# Interface review of an antibody Fv against PhnB

The target is the PhnB protein from Actinomycetes, possibly a single domain of it.

Target sequence: MGSHLNPYLGFTGDARQAMEFYRDVFGGELELGTVADFGSPDAPNAEAVMHARLDTTDGYTLMAWDVPAGFPHQPGNNVAVYLGGGDELRGHFERLAVGGTVTMPLDKQAWGDEAGSLVDRFGVNWMVNIPAERP

Starting Fv, with the heavy and light chains each numbered sequentially: VH: EVTLKESGPALVKPTQTLTLTCTFSGFPPTQKVLKFGWIRQPPGKALEWLANIYSSDRKDYNPSLKNRLTISKDTSKNQVVLTMTNMDPVDTATYYCARVVFPILTVWGQGTMVTVSS VL: DIQMTQSPSSLSASVGDRVTITCLASEDIDDDLAWYQQKPGKAPKLLIYAADSLNSGVPSRFSGSGSGTDYTLTISSLQPEDFATYYCQQTYDLPLTFGGGTKVEIK

Co-folded model of the target and the binder:
Amino acid sequence: MGSHLNPYLGFTGDARQAMEFYRDVFGGELELGTVADFGSPDAPNAEAVMHARLDTTDGYTLMAWDVPAGFPHQPGNNVAVYLGGGDELRGHFERLAVGGTVTMPLDKQAWGDEAGSLVDRFGVNWMVNIPAERP
Amino acid sequence: EVTLKESGPALVKPTQTLTLTCTFSGFPPTQKVLKFGWIRQPPGKALEWLANIYSSDRKDYNPSLKNRLTISKDTSKNQVVLTMTNMDPVDTATYYCARVVFPILTVWGQGTMVTVSS
Amino acid sequence: DIQMTQSPSSLSASVGDRVTITCLASEDIDDDLAWYQQKPGKAPKLLIYAADSLNSGVPSRFSGSGSGTDYTLTISSLQPEDFATYYCQQTYDLPLTFGGGTKVEIK
């Protein structure tokens, strides 16, 4: 069996809203399951996301959940979701930035690439890199 | 209190087209990411998966029946519709719709019995 | 297509007995297996997903185990309300396929 690595994003109640936003940005197929889906429709946390998966049109996979109460998870971002690729990433960067904070404008950097960073409106750190054109 | 209810004819003649409707309710209005499926069970026999429909309108069909099946949805009416062409007495079964979470069938309707006979 | 072979096809047991039902997949399904209970005249009800995860509201006497191709549903102490037919389903790949069922009868 092969292995893979995907971002798994933890939220404190708004995982559904976040993953719908990412689907609007990246396109693709979103699936999610809630506490209600697995037999607890009247629970206080019935709408909490137990697992969500977005398979984007560009071939990325993003996963998320609402972190359960009492889980030893501290929101904070020494990690960024990194996107490397072509010109379409400029559109993605602009759309991800809506309601968020651009921390480094998407511009040409000293090493030749275009790069930028932002924190989106759900608190997720993003970095985008568009490599320098090559002959 | 998520509910699903199948409706359609109880009797269909051979070669006719079956149309079944699943009406769903009890989801929060903000829940837009919903996937549904259809399953059938001939009397006294095992369950057979027929089709799934994703929130994106992507569709998956059982390949043994894919030339005969069409699944669609009408989100304004909270309905999922299955159409099955060229019915035969071997298609006599109880037909269920279900809520699908990833491929798991988490909530089932009560089923509707369809008899195919002349 | 992944075939699911379920055994036994039927069994009879007394209240309080430990009951096991097996499900064999024709290829490795990586724990992507669900168990359903169906009482006569009723729709199936999800018991277990992901081979060993108990659905909410299902009594703790039900458990799932196994890996690879071999999976087991266990009822640790059979109760009168457990009279039903039990189905496994692989959730690994399309088409989704079910076992043939195991009818459990209470003496």
């Amino acid at each position: 069996m092969g292995s893979h690595l995907n971002p798994y994003l933890g939220f404190t109640g708004d995982a559904r809203q976040a993953m719908e936003f990412y689907r609007d940005v990246f396109g693709g197929e979103l699936e999610l399951g809630t506490v209600a889906d697995f037999g607890s429709p009247d629970a206080p946390n019935a709408e909490a996301v137990m697992h969500a998966r977005l398979d984007t049109t560009d071939g990325y996979t993003l996963m998320a959940w609402d972190v359960p109460a009492g889980f030893p998870h501290q929101p904070g971002n020494n990690v960024a979701v990194y996107l490397g690729g072509g010109d379409e990433l400029r559109g993605h960067f602009e759309r991800l930035a809506v309601g968020g904070t651009v921390t480094m404008p998407l511009d040409k950097q000293a090493w030749g690439d275009e790069a930028g960073s932002l924190v989106d409106r759900f608190g997720v750190n993003w970095m985008v890199n568009i490599p320098a054109e090559r002959p | 209190e998520v509910t699903l209810k199948e409706s359609g004819p109880a009797l269909v003649k051979p070669t006719q087209t079956l149309t079944l409707t699943c009406t769903f309710s009890g989801f929060p209005p903000t829940q837009k990411v919903l996937k549904f499926g259809w399953i059938r069970q001939p009397p006294g026999k095992a369950l057979e998966w027929l089709a799934n429909i994703y929130s994106s309108d992507r569709k998956d069909y059982n390949p043994s029946l894919k030339n005969r099946l069409t699944i669609s949805k009408d989100t304004s009416k909270n309905q999922v519709v299955l159409t099955m062409t060229n019915m035969d007495p071997v298609d006599t079964a109880t037909y269920y719709c279900a809520r699908v979470v990833f491929p798991i069938l988490t909530v089932w309707g009560q089923g509707t019995m369809v008899t195919v006979s002349s | 297509d992944i075939q699911m072979t379920q055994s036994p096809s039927s069994l009879s047991a007394s209240v309080g007995d430990r009951v096991t039902i097996t499900c064999l997949a024709s290829e490795d399904i990586d724990d992507d297996l669900a168990w359903y209970q169906q009482k006569p005249g009723k729709a199936p009800k999800l018991l277990i997903y992901a081979a060993d995860s108990l659905n909410s509201g299902v009594p703790s006497r039900f458990s799932g185990s196994g890996s690879g191709t071999d999976y087991t549903l266990t009822i640790s102490s059979l109760q009168p309300e457990d009279f039903a037919t039990y189905y496994c389903q692989q959730t690994y790949d399309l088409p989704l396929t079910f076992g043939g069922g195991t009818k459990v009868e209470i003496k």

All structures and binding effects described here are computed, and none is measured in a laboratory.

## CDR-H3 and the light chain around CDR-L2

Step 1 swaps F to Y at heavy position 102, in CDR-H3, and Y to E at light position 49, in the framework. The starting design, which serves as the template, has no reliable placement on the target, so its contacts are unknown. Relative to it, predicted affinity is lowered. The variant cannot be placed reliably either, leaving the loss unexplained, and both swaps are dropped.

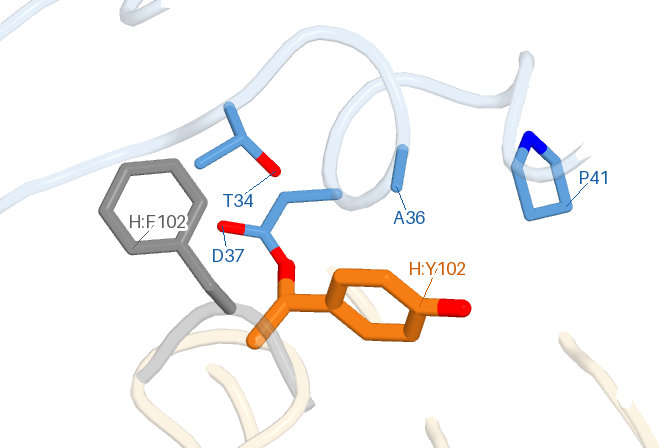
F to Y at heavy 102, with the old binder laid onto the new pose, the old side chain gray, the new one orange, and target T34, A36, D37 and P41 blue. Here and below, any dashes link polar atoms that lie close in one sampled model; the text goes by what most predictions agree on, which may be fewer bonds.

Step 2 swaps F to H at heavy position 102 and S to I at light position 56, in CDR-L2, again with no known contacts. The outcome is a predicted loss of binding. The pose remains too uncertain to blame either swap, and the template stands.

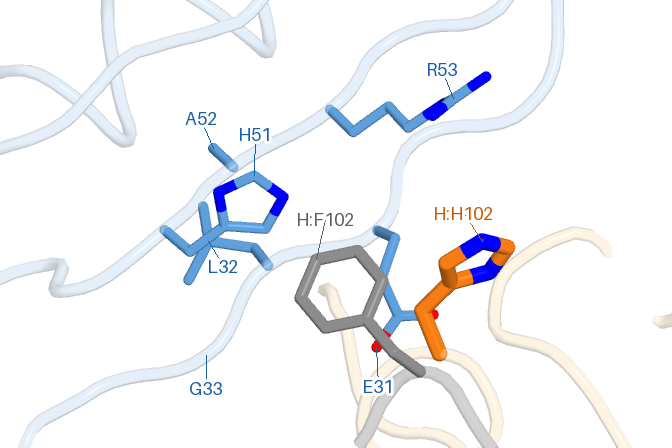
F to H at heavy 102, near target E31, L32, H51 and R53.

Step 3 swaps R to T at heavy position 99, in CDR-H3, and S to Y at light position 56, on the same unplaced template. I read the prediction as a loss for binding. There is still no dependable interface to interpret, and neither swap is kept.

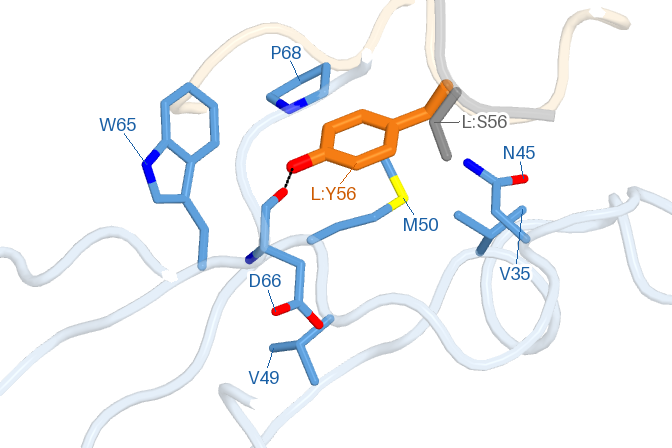
S to Y at light 56, with the old binder laid onto the new pose near target V35, M50 and W65.

## Contacts with target R16, F38, E29 and M1

Step 4 swaps T to S at heavy position 30, in CDR-H1, and N to L at light position 55, in CDR-L2. Neither old residue has an assignable partner. With these introduced, the modelled complex is tighter, and the variant becomes the template. A pose now emerges: the backbone of heavy S30 hydrogen-bonds to target R16, and light L55 rests against target F38. Leucine plausibly suits that aromatic ring better than a polar amide does, though the two swaps cannot be credited separately.

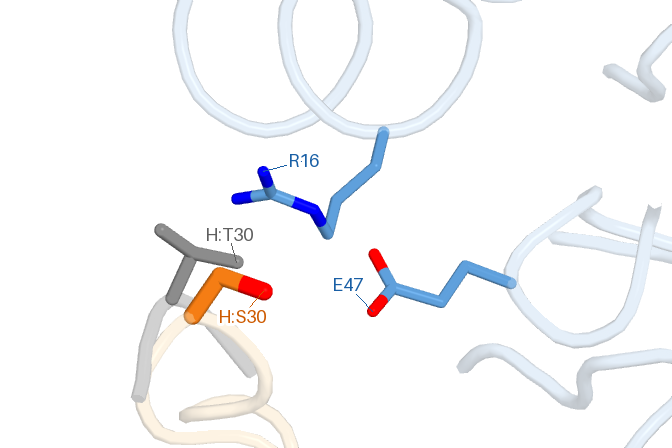
T to S at heavy 30, beside target R16 and E47.

Step 5 swaps Y to S at heavy position 54, in CDR-H2, and T to I at heavy position 106, in CDR-H3. The tyrosine lies against target E29 and E31, while the threonine grazes target D37 and F38. Predicted affinity is neither raised nor lowered appreciably, so the template stays. Heavy S54 hydrogen-bonds to target E29, and heavy I106 sits more fully against target D37 and F38. Meanwhile heavy V101 loses target D37 and heavy F102 loses target R53, so gains and losses may cancel.

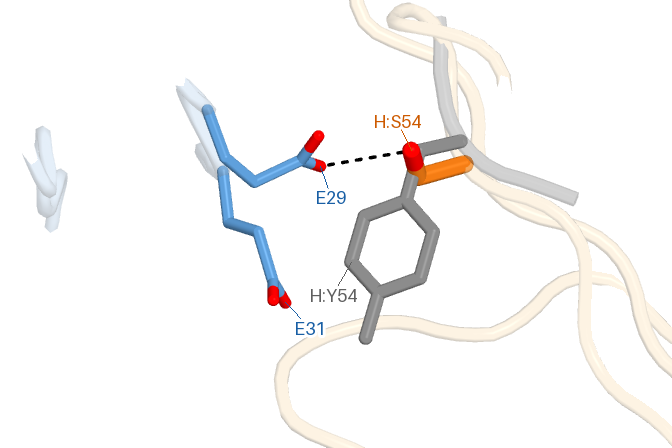
Y to S at heavy 54, beside target E29 and E31.

Step 6 swaps Y to W at light position 92, in CDR-L3, where the tyrosine touches target M1. The computed outcome is no real change in binding, and the swap is not kept. The tryptophan finds no lasting partner, which suggests that contact with the target's N-terminus contributes little.

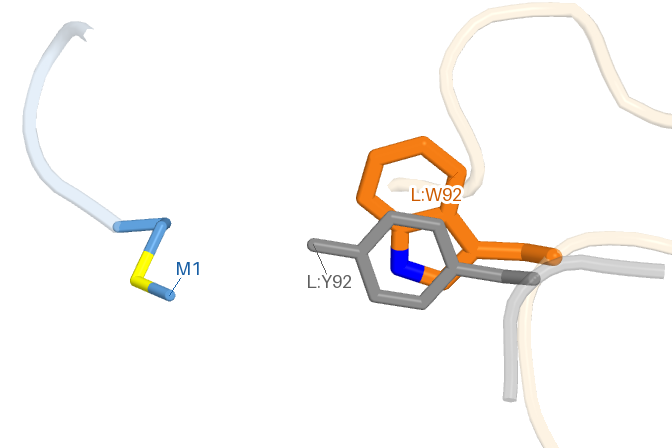
Y to W at light 92, with target M1.

## CDR-H1 and CDR-H3

Step 7 swaps P to I at heavy position 28, in CDR-H1, and V to E at heavy position 101, in CDR-H3. The proline contacts target E47, and the valine sits against target D37 and F38. As I see it, the prediction is a large loss for binding, and the template is retained. The variant no longer has a trustworthy pose. A carboxylate beside the target's acidic D37 and nonpolar F38 is a likely cause, although removing the proline may also unsettle CDR-H1.

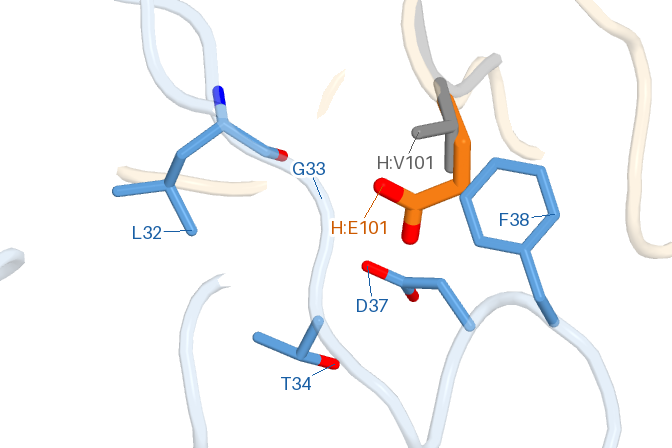
V to E at heavy 101, with the variant laid onto the earlier design's pose near target L32, D37 and F38.

Step 8 swaps P to G at heavy position 103, a CDR-H3 residue with no persistent target contact. With glycine in place, the predicted complex is tighter, and this becomes the template. Heavy G103 only brushes target E31, but neighbouring heavy F102 gains a backbone hydrogen bond to that residue. Heavy T106 settles against target F38, while heavy Y54 loses target E31. The benefit is probably indirect, with the loop fitting better once freed from the proline ring.

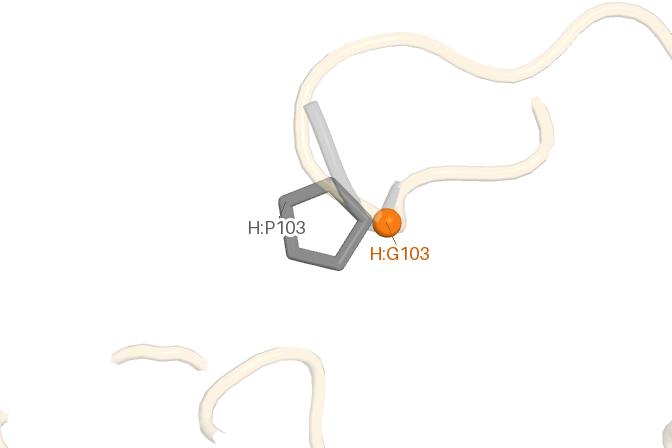
P to G at heavy 103, with no target residue close enough to be drawn.

Step 9 swaps Q to I at heavy position 31 and V to T at heavy position 33, both in CDR-H1. The glutamine hydrogen-bonds to target R16, and the valine lies along target strand residues L30, E31 and L32. Against the template, computed affinity is lowered, and the pair is dropped. Neither new residue holds a target contact. Isoleucine has no side-chain group for hydrogen bonding, and threonine puts a hydroxyl where a methyl was, so either could account for the loss.

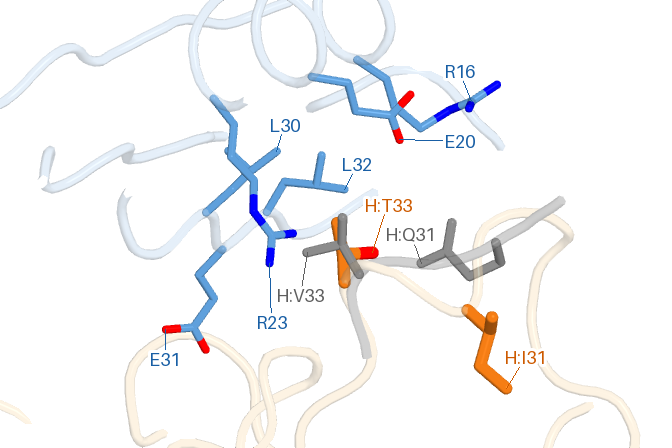
Q to I at heavy 31 and V to T at heavy 33, near target R16, L30, E31 and L32.

Step 10 swaps F to K at heavy position 102. The phenylalanine nestles among target E31, L32, H51, A52 and R53, with its backbone bonded to E31. The outcome is a large predicted loss of binding, leaving the template unchanged. Lysine keeps the backbone bond but packs only against target H51. Elsewhere, heavy V101 picks up target G33 and heavy R58 loses target E29. The flat, nonpolar ring apparently covers this strand surface in a way that a flexible, charged chain cannot.

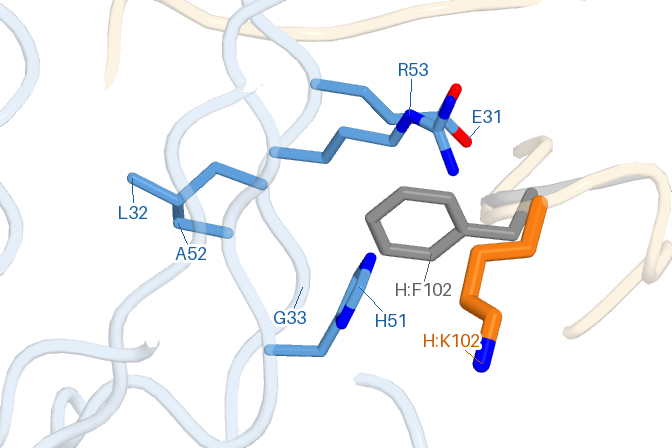
F to K at heavy 102, among target E31, L32, H51, A52 and R53.

Step 11 swaps R to V at heavy position 99, where the arginine forms a salt bridge with target D37. I take the modelled result as a loss for binding, and the arginine stays. Valine makes no stable contact, and heavy T106 also comes away from target F38. This position seems to need the reach and positive charge that both valine and the threonine of step 3 lack.

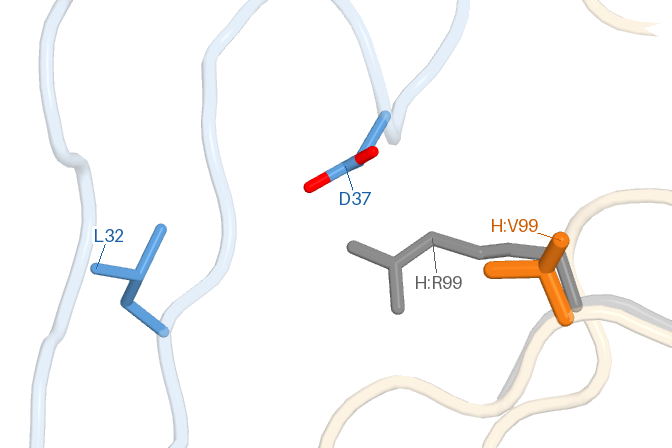
R to V at heavy 99, with target L32 and D37.

## The target's E29 strand and F38 region

Step 12 swaps Y to S at heavy position 54 and S to Y at light position 56. Heavy Y54 leans on target E29. Light S56 shares a backbone-to-backbone hydrogen bond with target F38, touches G39, and hydrogen-bonds to the G39 backbone and S40. When both swaps are introduced, the computed complex is tighter, giving a new template.

Heavy S54 hydrogen-bonds to target E29. Light Y56 keeps the bond to target F38 and lies across G39 and S40, giving up the other hydrogen bonds. Heavy S30 also gains a hydrogen bond to target E47, and heavy V33 reaches target E20. A better overall seating may explain the gain, but neither swap is tested alone, and each appears earlier in a pair that brings no improvement.

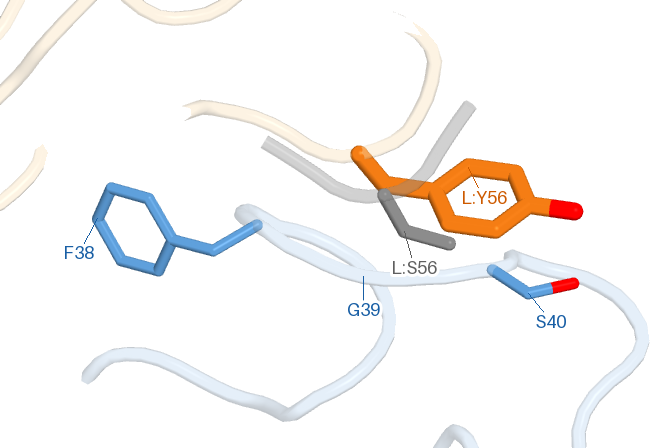
S to Y at light 56, beside target F38, G39 and S40.

Step 13 swaps V to Y at heavy position 101 and Y to L at light position 49. Both old residues contact target F38, and the valine also meets D37. Predicted affinity falls relative to the template, which is kept. Light L49 still touches target F38, heavy Y101 spreads over target L32, G33 and F38, and heavy R99 gains a hydrogen bond to the L32 backbone. However, heavy F102 loses target L32 and A52, and heavy I104 loses target F38. The bulkier residue may displace its CDR-H3 neighbours, though losing the light-chain ring could also matter.

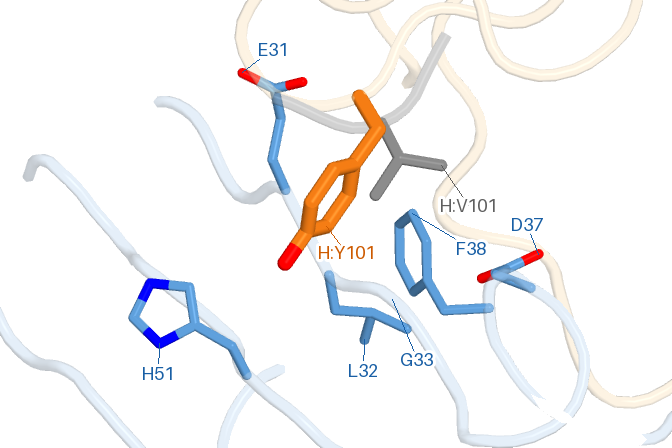
V to Y at heavy 101, near target L32, G33, D37 and F38.

Step 14 swaps S to I at heavy position 56, in CDR-H2, and Y to R at light position 49. The serine hydrogen-bonds to target E29, and the tyrosine flanks target F38. The result is a modelled loss of binding, and neither swap carries forward. Both new residues touch the same partners, but the hydrogen bond is gone. A nonpolar group now faces a carboxylate and a charged group faces a phenyl ring, and either may be the poorer match.

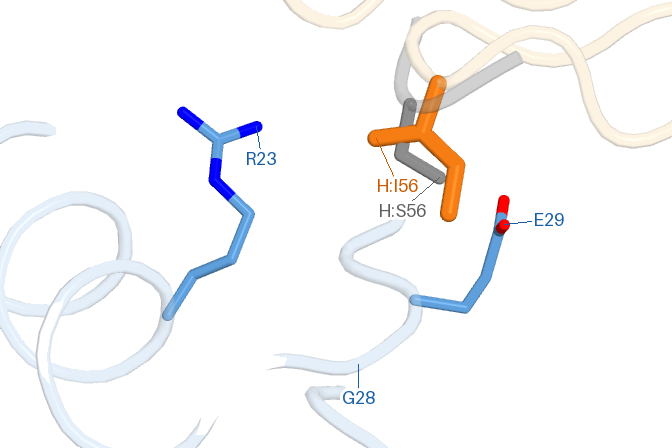
S to I at heavy 56, near target R23, G28 and E29.

Step 15 swaps L to V at light position 55 and Y to S at light position 56. The leucine rests on target F38, while the tyrosine bonds to the F38 backbone and covers G39 and S40. To my eye, the pair is a non-event for predicted binding, and the template holds. Light V55 only skims target F38 and G39. Light S56 keeps the backbone bond and G39 contact and regains a hydrogen bond to target S40, perhaps offsetting the reduced packing.

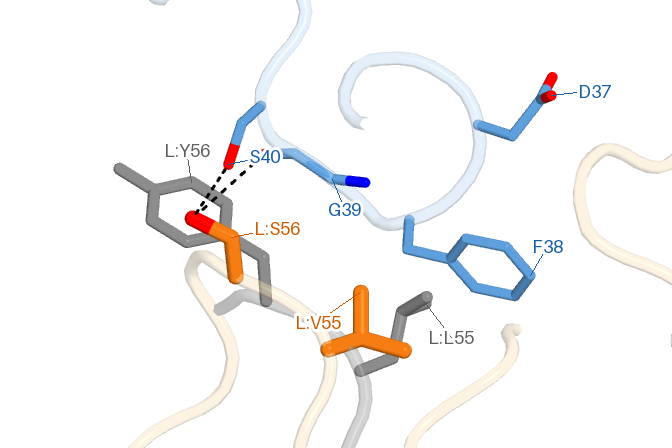
L to V at light 55 and Y to S at light 56, beside target F38, G39 and S40.

Step 16 swaps S to T at heavy position 56, which bonds to target E29, and Y to A at light position 56, which meets target F38, G39 and S40. With these in place, the modelled complex is about as tight as before, so the template stays. Threonine preserves the E29 hydrogen bond, and alanine retains the backbone bond and G39 contact. Light Y92 gains target M1, while heavy V33 loses target E20 and heavy F102 loses target A52. The preserved hydrogen bonds may matter more than the tyrosine ring.

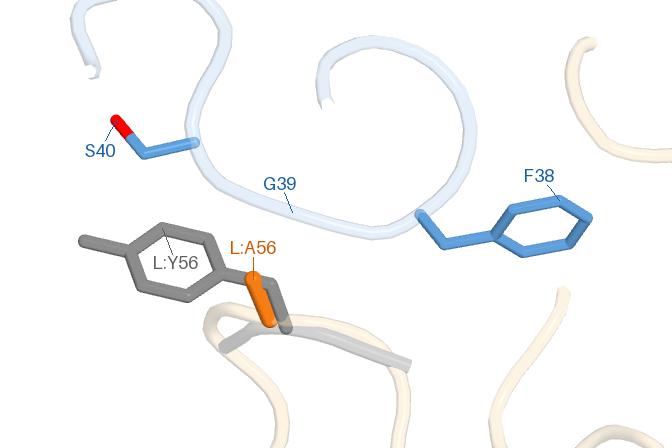
Y to A at light 56, beside target F38, G39 and S40.

## CDR-H1 beside target R16 and E47

Step 17 swaps S to N at heavy position 30, where serine hydrogen-bonds to target E47 and, through its backbone, to target R16. The predicted outcome is no real change in binding, and serine is retained. Asparagine keeps the backbone bond but loses the one to E47, while light Y92 picks up target M1. The E47 bond therefore appears dispensable.

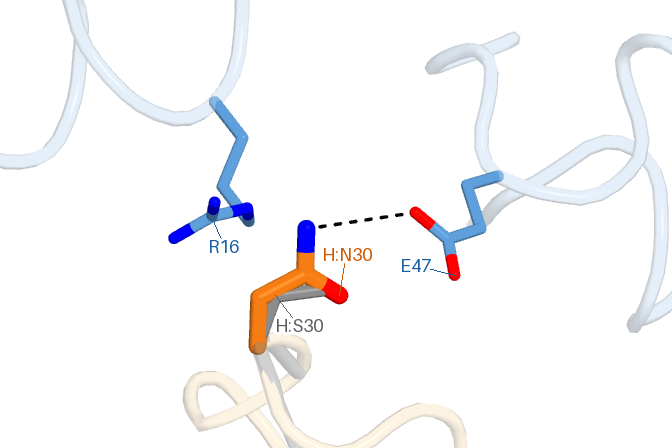
S to N at heavy 30, with target R16 and E47.

## The whole interface

The best design is the template from step 12. It carries T to S at heavy 30, Y to S at heavy 54, P to G at heavy 103, N to L at light 55 and S to Y at light 56. Its predicted binding is far better than that of the start, with moderate confidence in the modelled interface.

Final Fv: VH: EVTLKESGPALVKPTQTLTLTCTFSGFPPSQKVLKFGWIRQPPGKALEWLANISSSDRKDYNPSLKNRLTISKDTSKNQVVLTMTNMDPVDTATYYCARVVFGILTVWGQGTMVTVSS VL: DIQMTQSPSSLSASVGDRVTITCLASEDIDDDLAWYQQKPGKAPKLLIYAADSLLYGVPSRFSGSGSGTDYTLTISSLQPEDFATYYCQQTYDLPLTFGGGTKVEIK

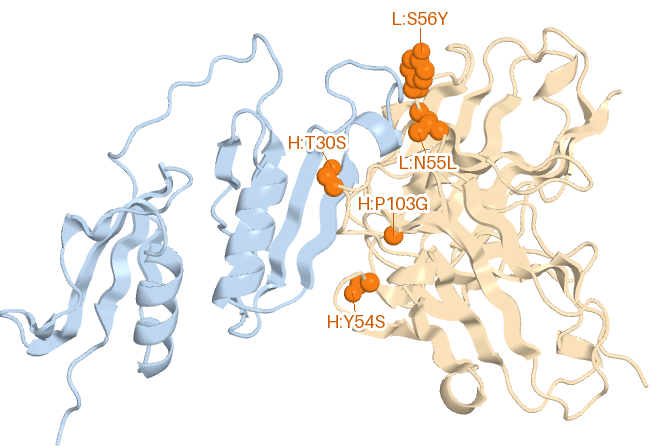
The final complex, with the target pale blue, the binder pale orange and the side chains that differ from the start as orange spheres.

The predictions favor an interface built around CDR-H3. The clearest preferences, each from a single swap, are phenylalanine at heavy 102 against the target's strands, arginine at heavy 99 opposite target D37, and glycine over proline at heavy 103. Target F38 appears to want uncharged packing partners, supplied by heavy V101, I104 and T106 and light Y49 and L55.

Along the target's acidic strand, paired swaps point to small hydroxyl side chains at heavy 54 and 56 facing E29, and valine at heavy 33. Heavy K35 forms a salt bridge with target E31 and heavy R58 touches target E29, though neither is varied. Heavy 30 and light 56 bond through their backbones and accept more than one side chain.

The models disfavor lysine at heavy 102 and a short, neutral residue at heavy 99. Less certainly, because the swaps come in pairs, they argue against acidic or bulky residues at heavy 101, a nonpolar residue at heavy 56, replacing heavy Q31 and V33 together, and removing the aromatic ring at light 49.